# Side-chain replacements in a minibinder against a DUF309 protein

The target is a DUF309 domain-containing protein from Candidatus Marsarchaeota, and the sequence used here may be one domain of it.

Target sequence: MRVLALFKNHGKNPRDIPILKHTLDSLLKPEECKALVTNIRVSSRNIQIDVFGDAKAIECALVAIRKALGEPLEVRVIKKRKDEQIDEQELAKRVSSLIKEERFWEAHEELEDFWRKESGSKKLALQALILLCAAYVHLQKNDTEGFTRLATRALYTLESCSVSYVLGFDLDALKQKIANAIKRSEFSVSFG

Starting binder, 76 residues: GNAENRLYISISLEVPKSKADETIELIIKNLPNPIEVYEDEDNHIYQSGKFQVEIAPMIALSDDYISIDVDIEEID

Structure prediction before any mutation:
Amino acid sequence: MRVLALFKNHGKNPRDIPILKHTLDSLLKPEECKALVTNIRVSSRNIQIDVFGDAKAIECALVAIRKALGEPLEVRVIKKRKDEQIDEQELAKRVSSLIKEERFWEAHEELEDFWRKESGSKKLALQALILLCAAYVHLQKNDTEGFTRLATRALYTLESCSVSYVLGFDLDALKQKIANAIKRSEFSVSFG
Amino acid sequence: GNAENRLYISISLEVPKSKADETIELIIKNLPNPIEVYEDEDNHIYQSGKFQVEIAPMIALSDDYISIDVDIEEID
Repeated sequence: MRVLALFKNHGKNPRDIPILKHTLDSLLKPEECKALVTNIRVSSRNIQIDVFGDAKAIECALVAIRKALGEPLEVRVIKKRKDEQIDEQELAKRVSSLIKEERFWEAHEELEDFWRKESGSKKLALQALILLCAAYVHLQKNDTEGFTRLATRALYTLESCSVSYVLGFDLDALKQKIANAIKRSEFSVSFG
Repeated sequence: GNAENRLYISISLEVPKSKADETIELIIKNLPNPIEVYEDEDNHIYQSGKFQVEIAPMIALSDDYISIDVDIEEID
């Protein structure tokens, strides 16, 4: 079983991940929790962590790591998404909310289900959003080369699009923001 | 110890979707004496000596290509 645990960020940045990982593992070891804490993503707003194990092991781990990260803001079981009917307005609201909270890994998962069902220039626009979310996931994992590569591909994909909007995002404005983020090596981009 | 000197590598591999399983299998087969820590359809986590290796498909890059995230970390 895999859960996502969300925590407040009290001054960490992605370069702190090795120290943070070591701290968390050190808290798990004395408790003999049979859980794995990994996939640490550090944003300006939160720290996102995946916890792998059975339900008992995950509970053990969340109790143990409380000393380093405090009470989680949210704990959610990560489930494989079903191919359900997608309300585009509801999707746009969820994606916008996730992006404002810098929860890019979850945002890209929401977008992929919709993207698979689309075609044409709208599919390219959705692909660009997915690539951009992926770029920020890499940035939040301290992979600036991955960020630049994926953000650049997102920009090129948008330049091939004939549509101006997707899910409420102004694609012309987004192109400018992506180009600036790449040139300035900025670690945060607002999609709005 | 000195945790900031530990090896931590996070890279992504762009591969054809048709090669994803083969690529993951190849990575695992080349680990010295791999010990399975976690396995499911999407997540492959192994320990090899002082290293933990985590392999997961992250993002569909197109209809034909996928990004595979490979995290390698030194453990005690």

The target's site spans a helical stretch from I17 to D25, a strand surface carrying L36, T38 and F52, and further helices from H108 to R153. These last offer both nonpolar side chains (W115, L131, A134) and positive charges (K123, K141, R149, R153). The binder meets the site with its strands and loops.

Nothing here is measured in a lab: structures and outcomes alike are computed predictions. Each round makes one or more replacements in the running best, initially the starting binder.

## Round 1: Y38M

Binder Y38, on strand 2, rests against target F52 and hydrogen-bonds to the backbone of target M1. If Y38M is made, the binder is predicted to bind about equally well. Methionine keeps the F52 contact without the hydrogen bond, which suggests that the bond is dispensable. Tyrosine stays.

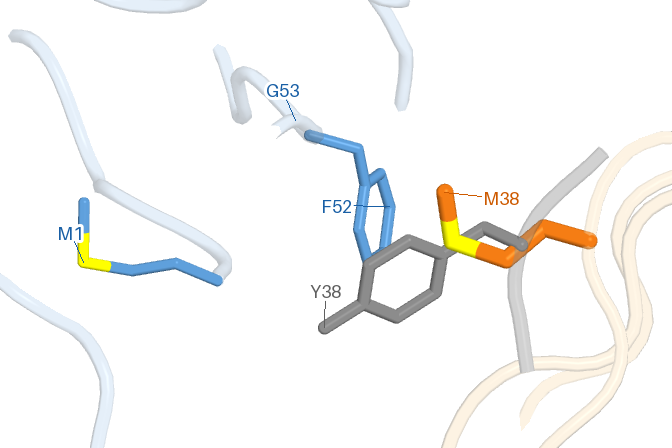
Y38M near target M1, F52 and G53, with the old side chain in gray, the new one in orange and target residues in blue. These views use one predicted model apiece and draw its polar contacts as dashes; the text follows the consensus of the predictions, so the two can differ.

## Round 2: Y38Q, E41H and Q52H

Along with Y38, this round replaces binder E41, a loop residue grazing target K80, and binder Q52, which lies against target L36 from strand 4. In this variant, the predicted bond with the target is weaker than in the running best. The complex cannot be modelled reliably, so contacts offer no explanation and no single replacement can be blamed. None is kept.

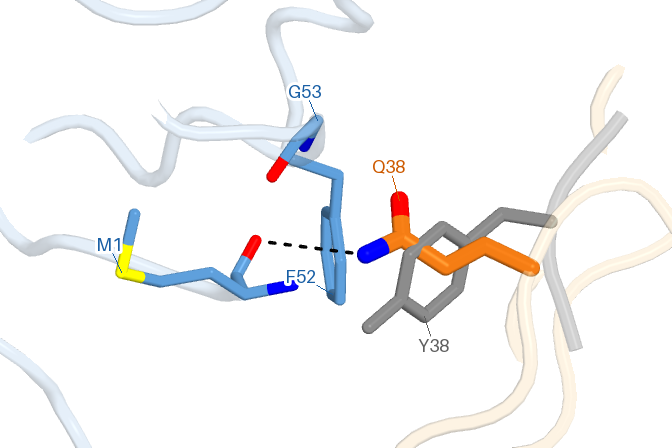
Y38Q with target M1, F52 and G53.

## Round 3: S10I

Binder S10, on strand 1, only just reaches target K141 and D143. Against the target, S10I is a large predicted improvement on the running best. Isoleucine settles against both residues, probably covering surface that serine leaves open, including the hydrocarbon stem of the lysine. Elsewhere, binder E54 gains a hydrogen bond to target N39, and binder E73 loses its salt bridge to target K21. S10I is carried forward.

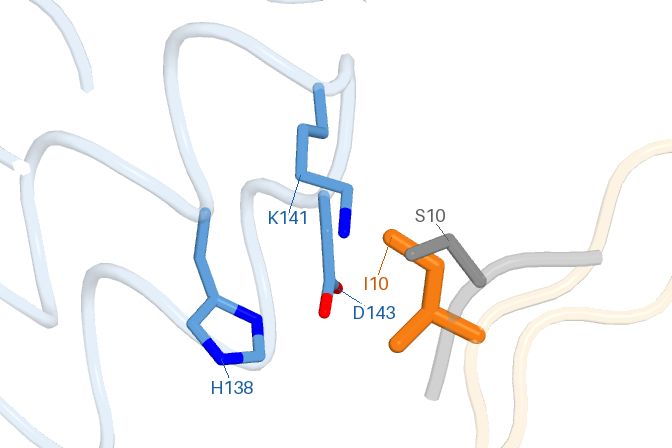
S10I beside target H138, K141 and D143.

## Round 4: Y38D

Aspartate replaces the binder tyrosine that touches target M1 and F52. Following Y38D, the complex shows severely impaired predicted binding. D38 still reaches F52, but the M1 hydrogen bond goes, as does a salt bridge from binder E41 to target K80. Methionine gives up the same hydrogen bond harmlessly, so the likelier cost is placing a charge against a nonpolar ring. Y38 remains.

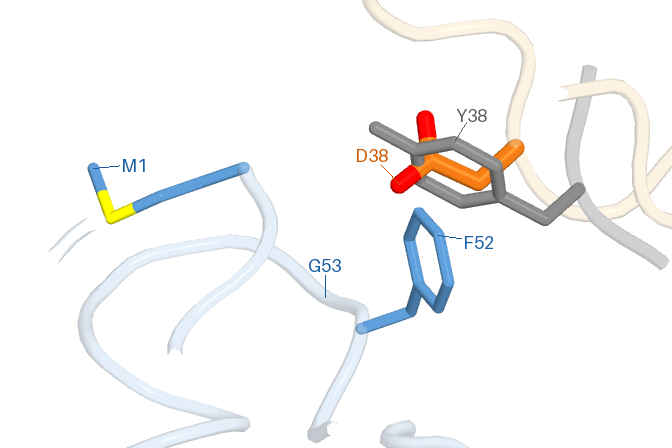
Y38D with target M1, F52 and G53.

## Round 5: R6T

Binder R6, in a loop, lies along target H22 and hydrogen-bonds to it. If R6T is made, the binder is expected to bind worse. Threonine loses H22 and merely brushes target P18, apparently too short to span the gap to this helix. Arginine stays.

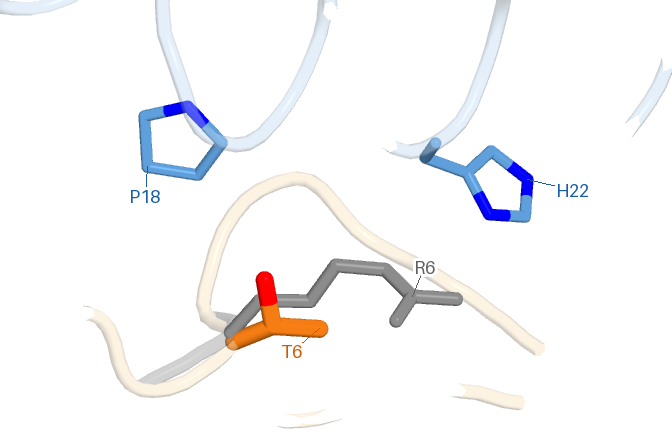
R6T near target P18 and H22.

## Round 6: S67E

Binder S67, on strand 5, has no consistent partner on the target. In the S67E variant, the modelled bond is stronger than in the running best. Glutamate forms a salt bridge with target R149, hydrogen-bonds to target H138 and leans on target L150. Its length and negative charge plausibly suit this basic region, although binder E14 loses its own pairing with R149. S67E joins S10I in the running best.

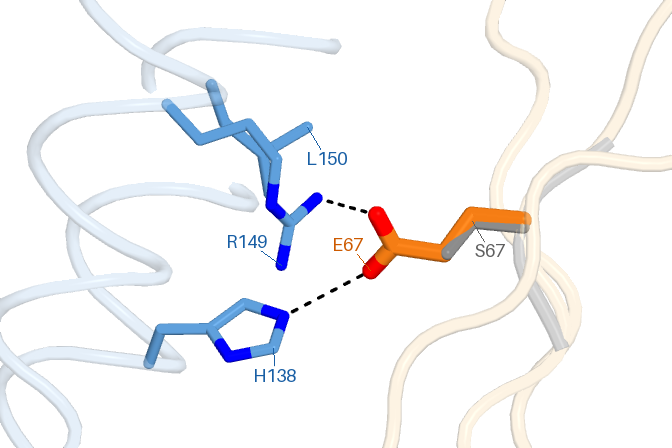
S67E among target H138, R149 and L150.

## Round 7: V37L, I59V and E73F

Binder V37 (strand 2) touches target L36, binder I59 (strand 4) touches target A134, and binder E73 (strand 5) skims target K21 and T38. Together, the replacements are a computed improvement on the running best.

L37 keeps target L36, V59 meets target H108 as well as A134, and F73 lies against target I17 and K21. Binder Y8 also gains contact with target K141. Added nonpolar contact is a reasonable explanation, but the credit cannot be divided among the three. All are carried forward.

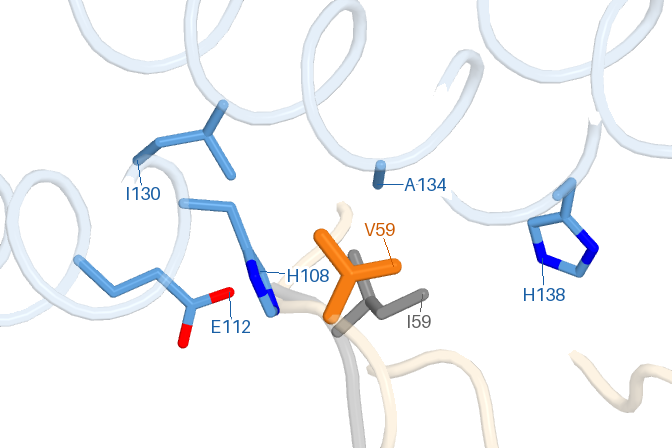
I59V with target H108, E112, I130, A134 and H138.

## Round 8: R6H, A60K and D71Q

Binder R6 holds target H22, and binder D71 on strand 5 pairs with target K141. Binder A60, on strand 4, touches target W115 and makes backbone hydrogen bonds to target E112 and Q127. Following these replacements, predicted binding is essentially unchanged.

K60 keeps alanine's contacts and adds a salt bridge to E112, while H6 and Q71 make only glancing contacts. Gains and losses may cancel. The running best stands.

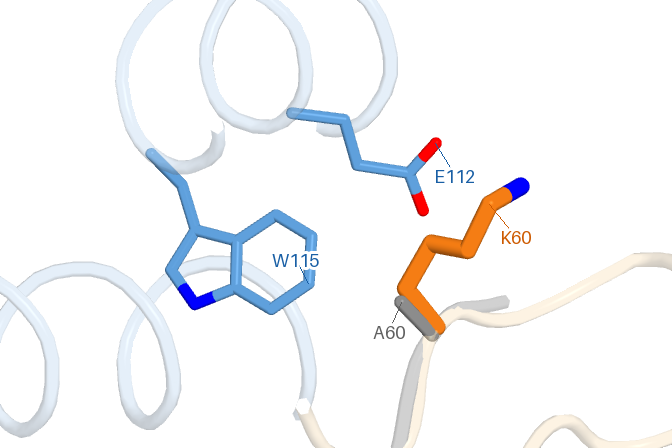
A60K beside target E112 and W115.

## Round 9: I10W, V59I and D63W

Binder I10 rests on target K141, binder V59 meets target H108 and A134, and binder loop residue D63 pairs with target K123. If these replacements are made, the binder is predicted to bind far worse.

W10 touches target H138, K141 and D143, and I59 keeps valine's partners. W63 trades the salt bridge for packing against target W115 and K123. Nearby on strand 1, binder Y8 loses target K141 and binder S12 loses its hydrogen bond to target R149. Crowding by W10 or the missing charge pair could be responsible, but neither is tested alone. All three are dropped.

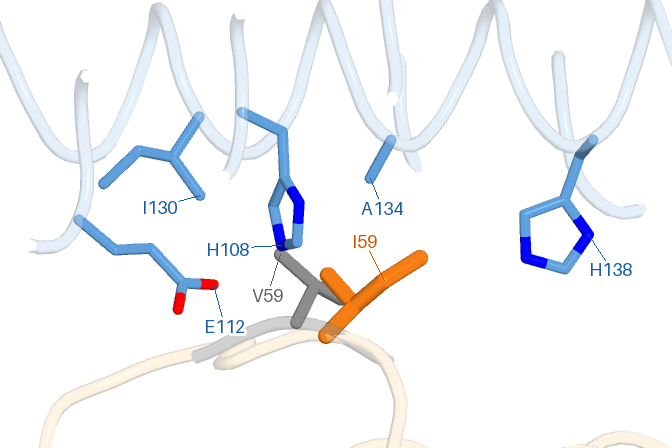
V59I with target H108, E112, I130, A134 and H138.

## Round 10: D40N

Binder D40 sits in a loop with no lasting target contact. In the D40N variant, the predicted bond is about as strong as in the running best. Asparagine finds no partner either, so this charge seems to matter little. D40 stays.

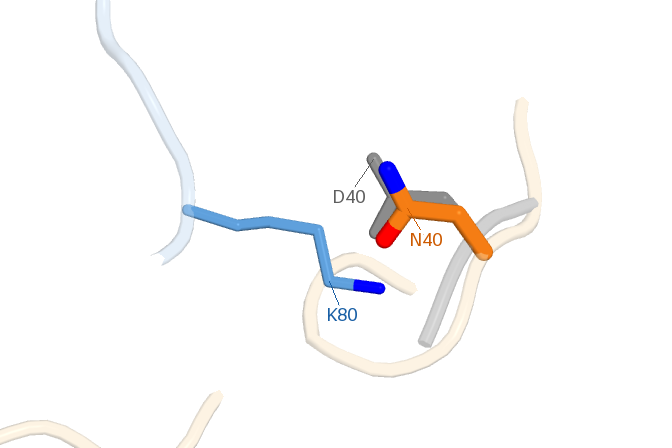
D40N shown with target K80.

## Round 11: I10T, L61V and E67N

Binder I10 touches target K141, binder loop residue L61 lies against target R153, and binder E67 bonds to target H138 and R149. This set is a predicted regression from the running best.

T10 touches target D143 instead of K141, and V61 contacts target L131 and R153. N67 loses both polar bonds and scarcely reaches target L150. Given rounds 3 and 6, the losses at positions 10 and 67 are likely causes, though this round cannot separate the three. None is kept.

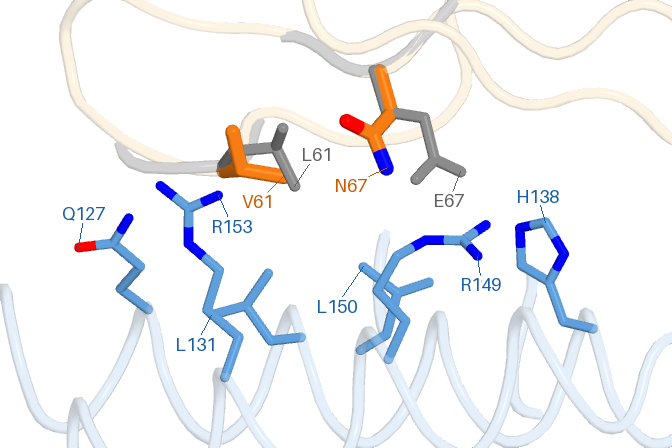
L61V and E67N among target Q127, L131, H138, R149, L150 and R153.

## Round 12: I45Y

Binder I45, on strand 3, sits against target L36 and F52. Following I45Y, the complex shows about the same computed binding. Tyrosine keeps both partners and adds target T38, while binder Q52 loses a hydrogen bond to target K21. The surface appears to accommodate a ring without rewarding it. I45 remains.

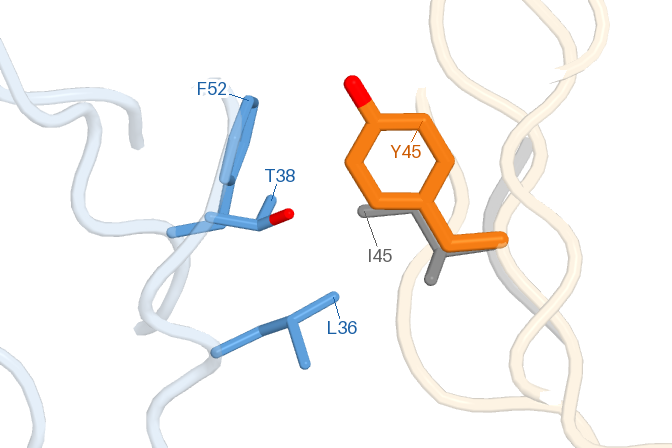
I45Y near target L36, T38 and F52.

## Round 13: A60E

Binder A60 touches target W115, with backbone hydrogen bonds to target E112 and Q127. If A60E is made, the binder is expected to bind about equally well. Glutamate gains a salt bridge with target R116, but it sits near the like-charged E112 and loses the Q127 bond. These effects may offset one another, and alanine stays.

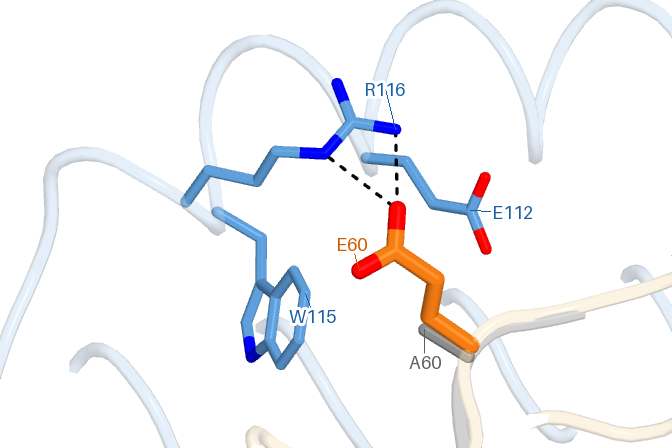
A60E beside target E112, W115 and R116.

## Round 14: I75V

Binder I75, in the C-terminal loop, lightly brushes target K21 and D25. In the I75V variant, the modelled bond is about as strong as in the running best. Valine makes the same faint contacts, suggesting that the extra methylene contributes little at this edge. The replacement is not kept.

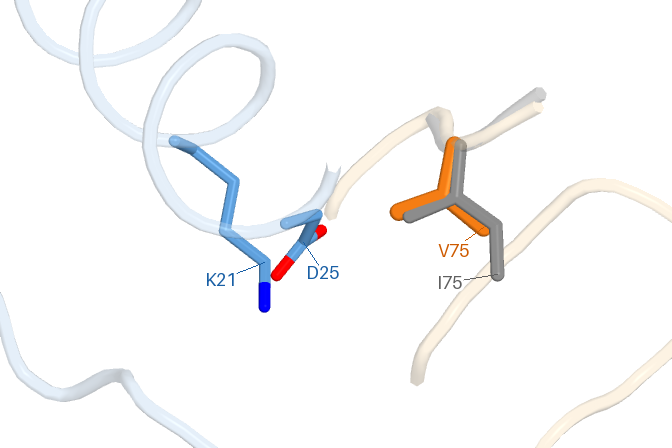
I75V near target K21 and D25.

## Round 15: Y38V

Valine replaces binder Y38, the partner of target M1 and F52. The prediction is essentially no change from the running best. V38 keeps F52 and gives up the M1 hydrogen bond, while binder D40 takes over from binder I45 in touching F52. Alongside methionine and aspartate, this suggests that nonpolar character matters more here than size. Y38 stays.

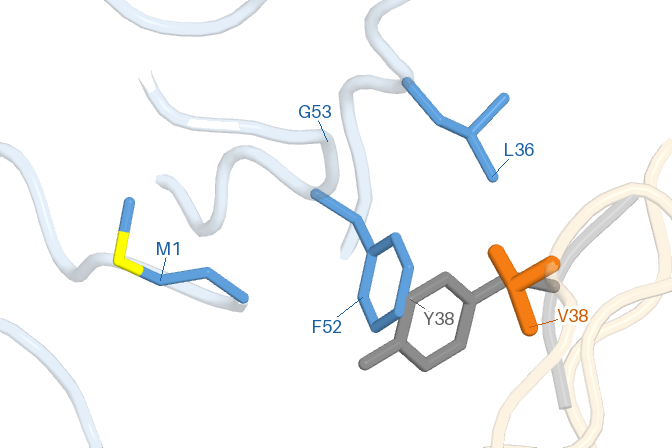
Y38V with target M1, L36, F52 and G53.

## Round 16: E54V, L61M and D71L

Binder E54, on strand 4, hydrogen-bonds to target T38. Binder L61 touches target R153, and binder D71 pairs with target K141. Following these replacements, predicted binding is about unchanged.

V54 rests against T38, and L71 loses the salt bridge. M61 meets target L131 and L150 and makes a backbone hydrogen bond to target Q127. New packing may compensate for the lost polar contacts. None is carried forward.

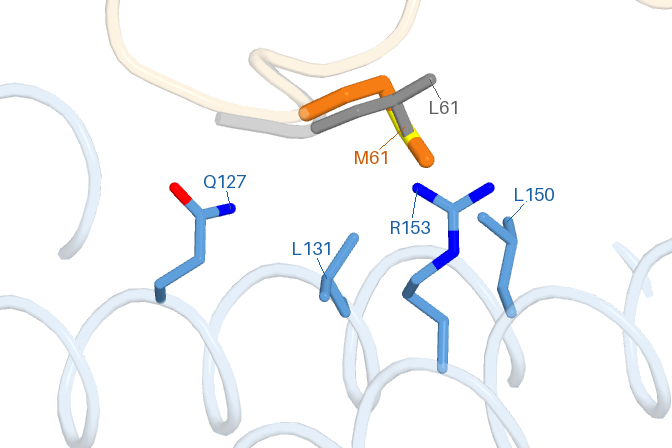
L61M among target Q127, L131, L150 and R153.

## The final design: S10I, V37L, I59V, S67E and E73F

The best design overall is the one from round 7. It is predicted to bind far better than the start, and its interface is modelled with confidence.

Final sequence: GNAENRLYIIISLEVPKSKADETIELIIKNLPNPIELYEDEDNHIYQSGKFQVEIAPMVALSDDYIEIDVDIFEID

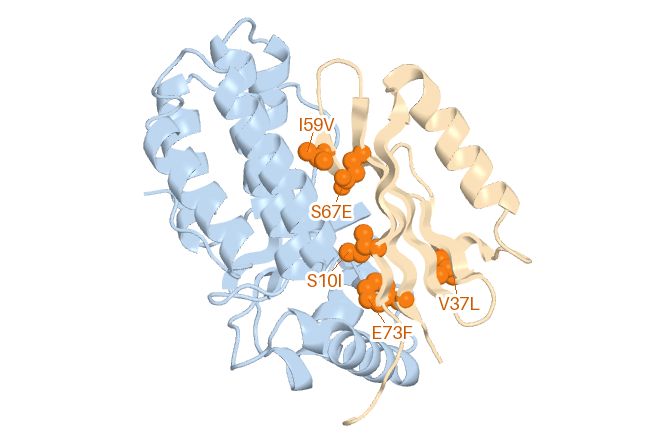
The whole final complex, with the target in pale blue, the binder in pale orange and side chains that differ from the start as orange spheres.

## What this target wants from a binder

The predictions most clearly favor a medium-sized nonpolar side chain at binder position 10, where isoleucine lies against target K141, and glutamate at 67, reaching target H138 and R149. They also prefer arginine to threonine at position 6, opposite target H22. Position 38 appears to need nonpolar surface against target F52, with tyrosine, methionine and valine serving about equally.

Binder L37, V59 and F73 are favored as a group. The final model also retains backbone hydrogen bonds at binder A60 and salt bridges from binder D63 and D71 to target K123 and K141, though their separate worth is unresolved. The single replacements tried at binder positions 40, 45, 60 and 75 make little predicted difference.

The predictions argue strongly against aspartate at binder position 38. With less certainty, because these replacements come in groups, they also discourage a very bulky or small polar residue at 10 and removing the negative charge at 63 or 67.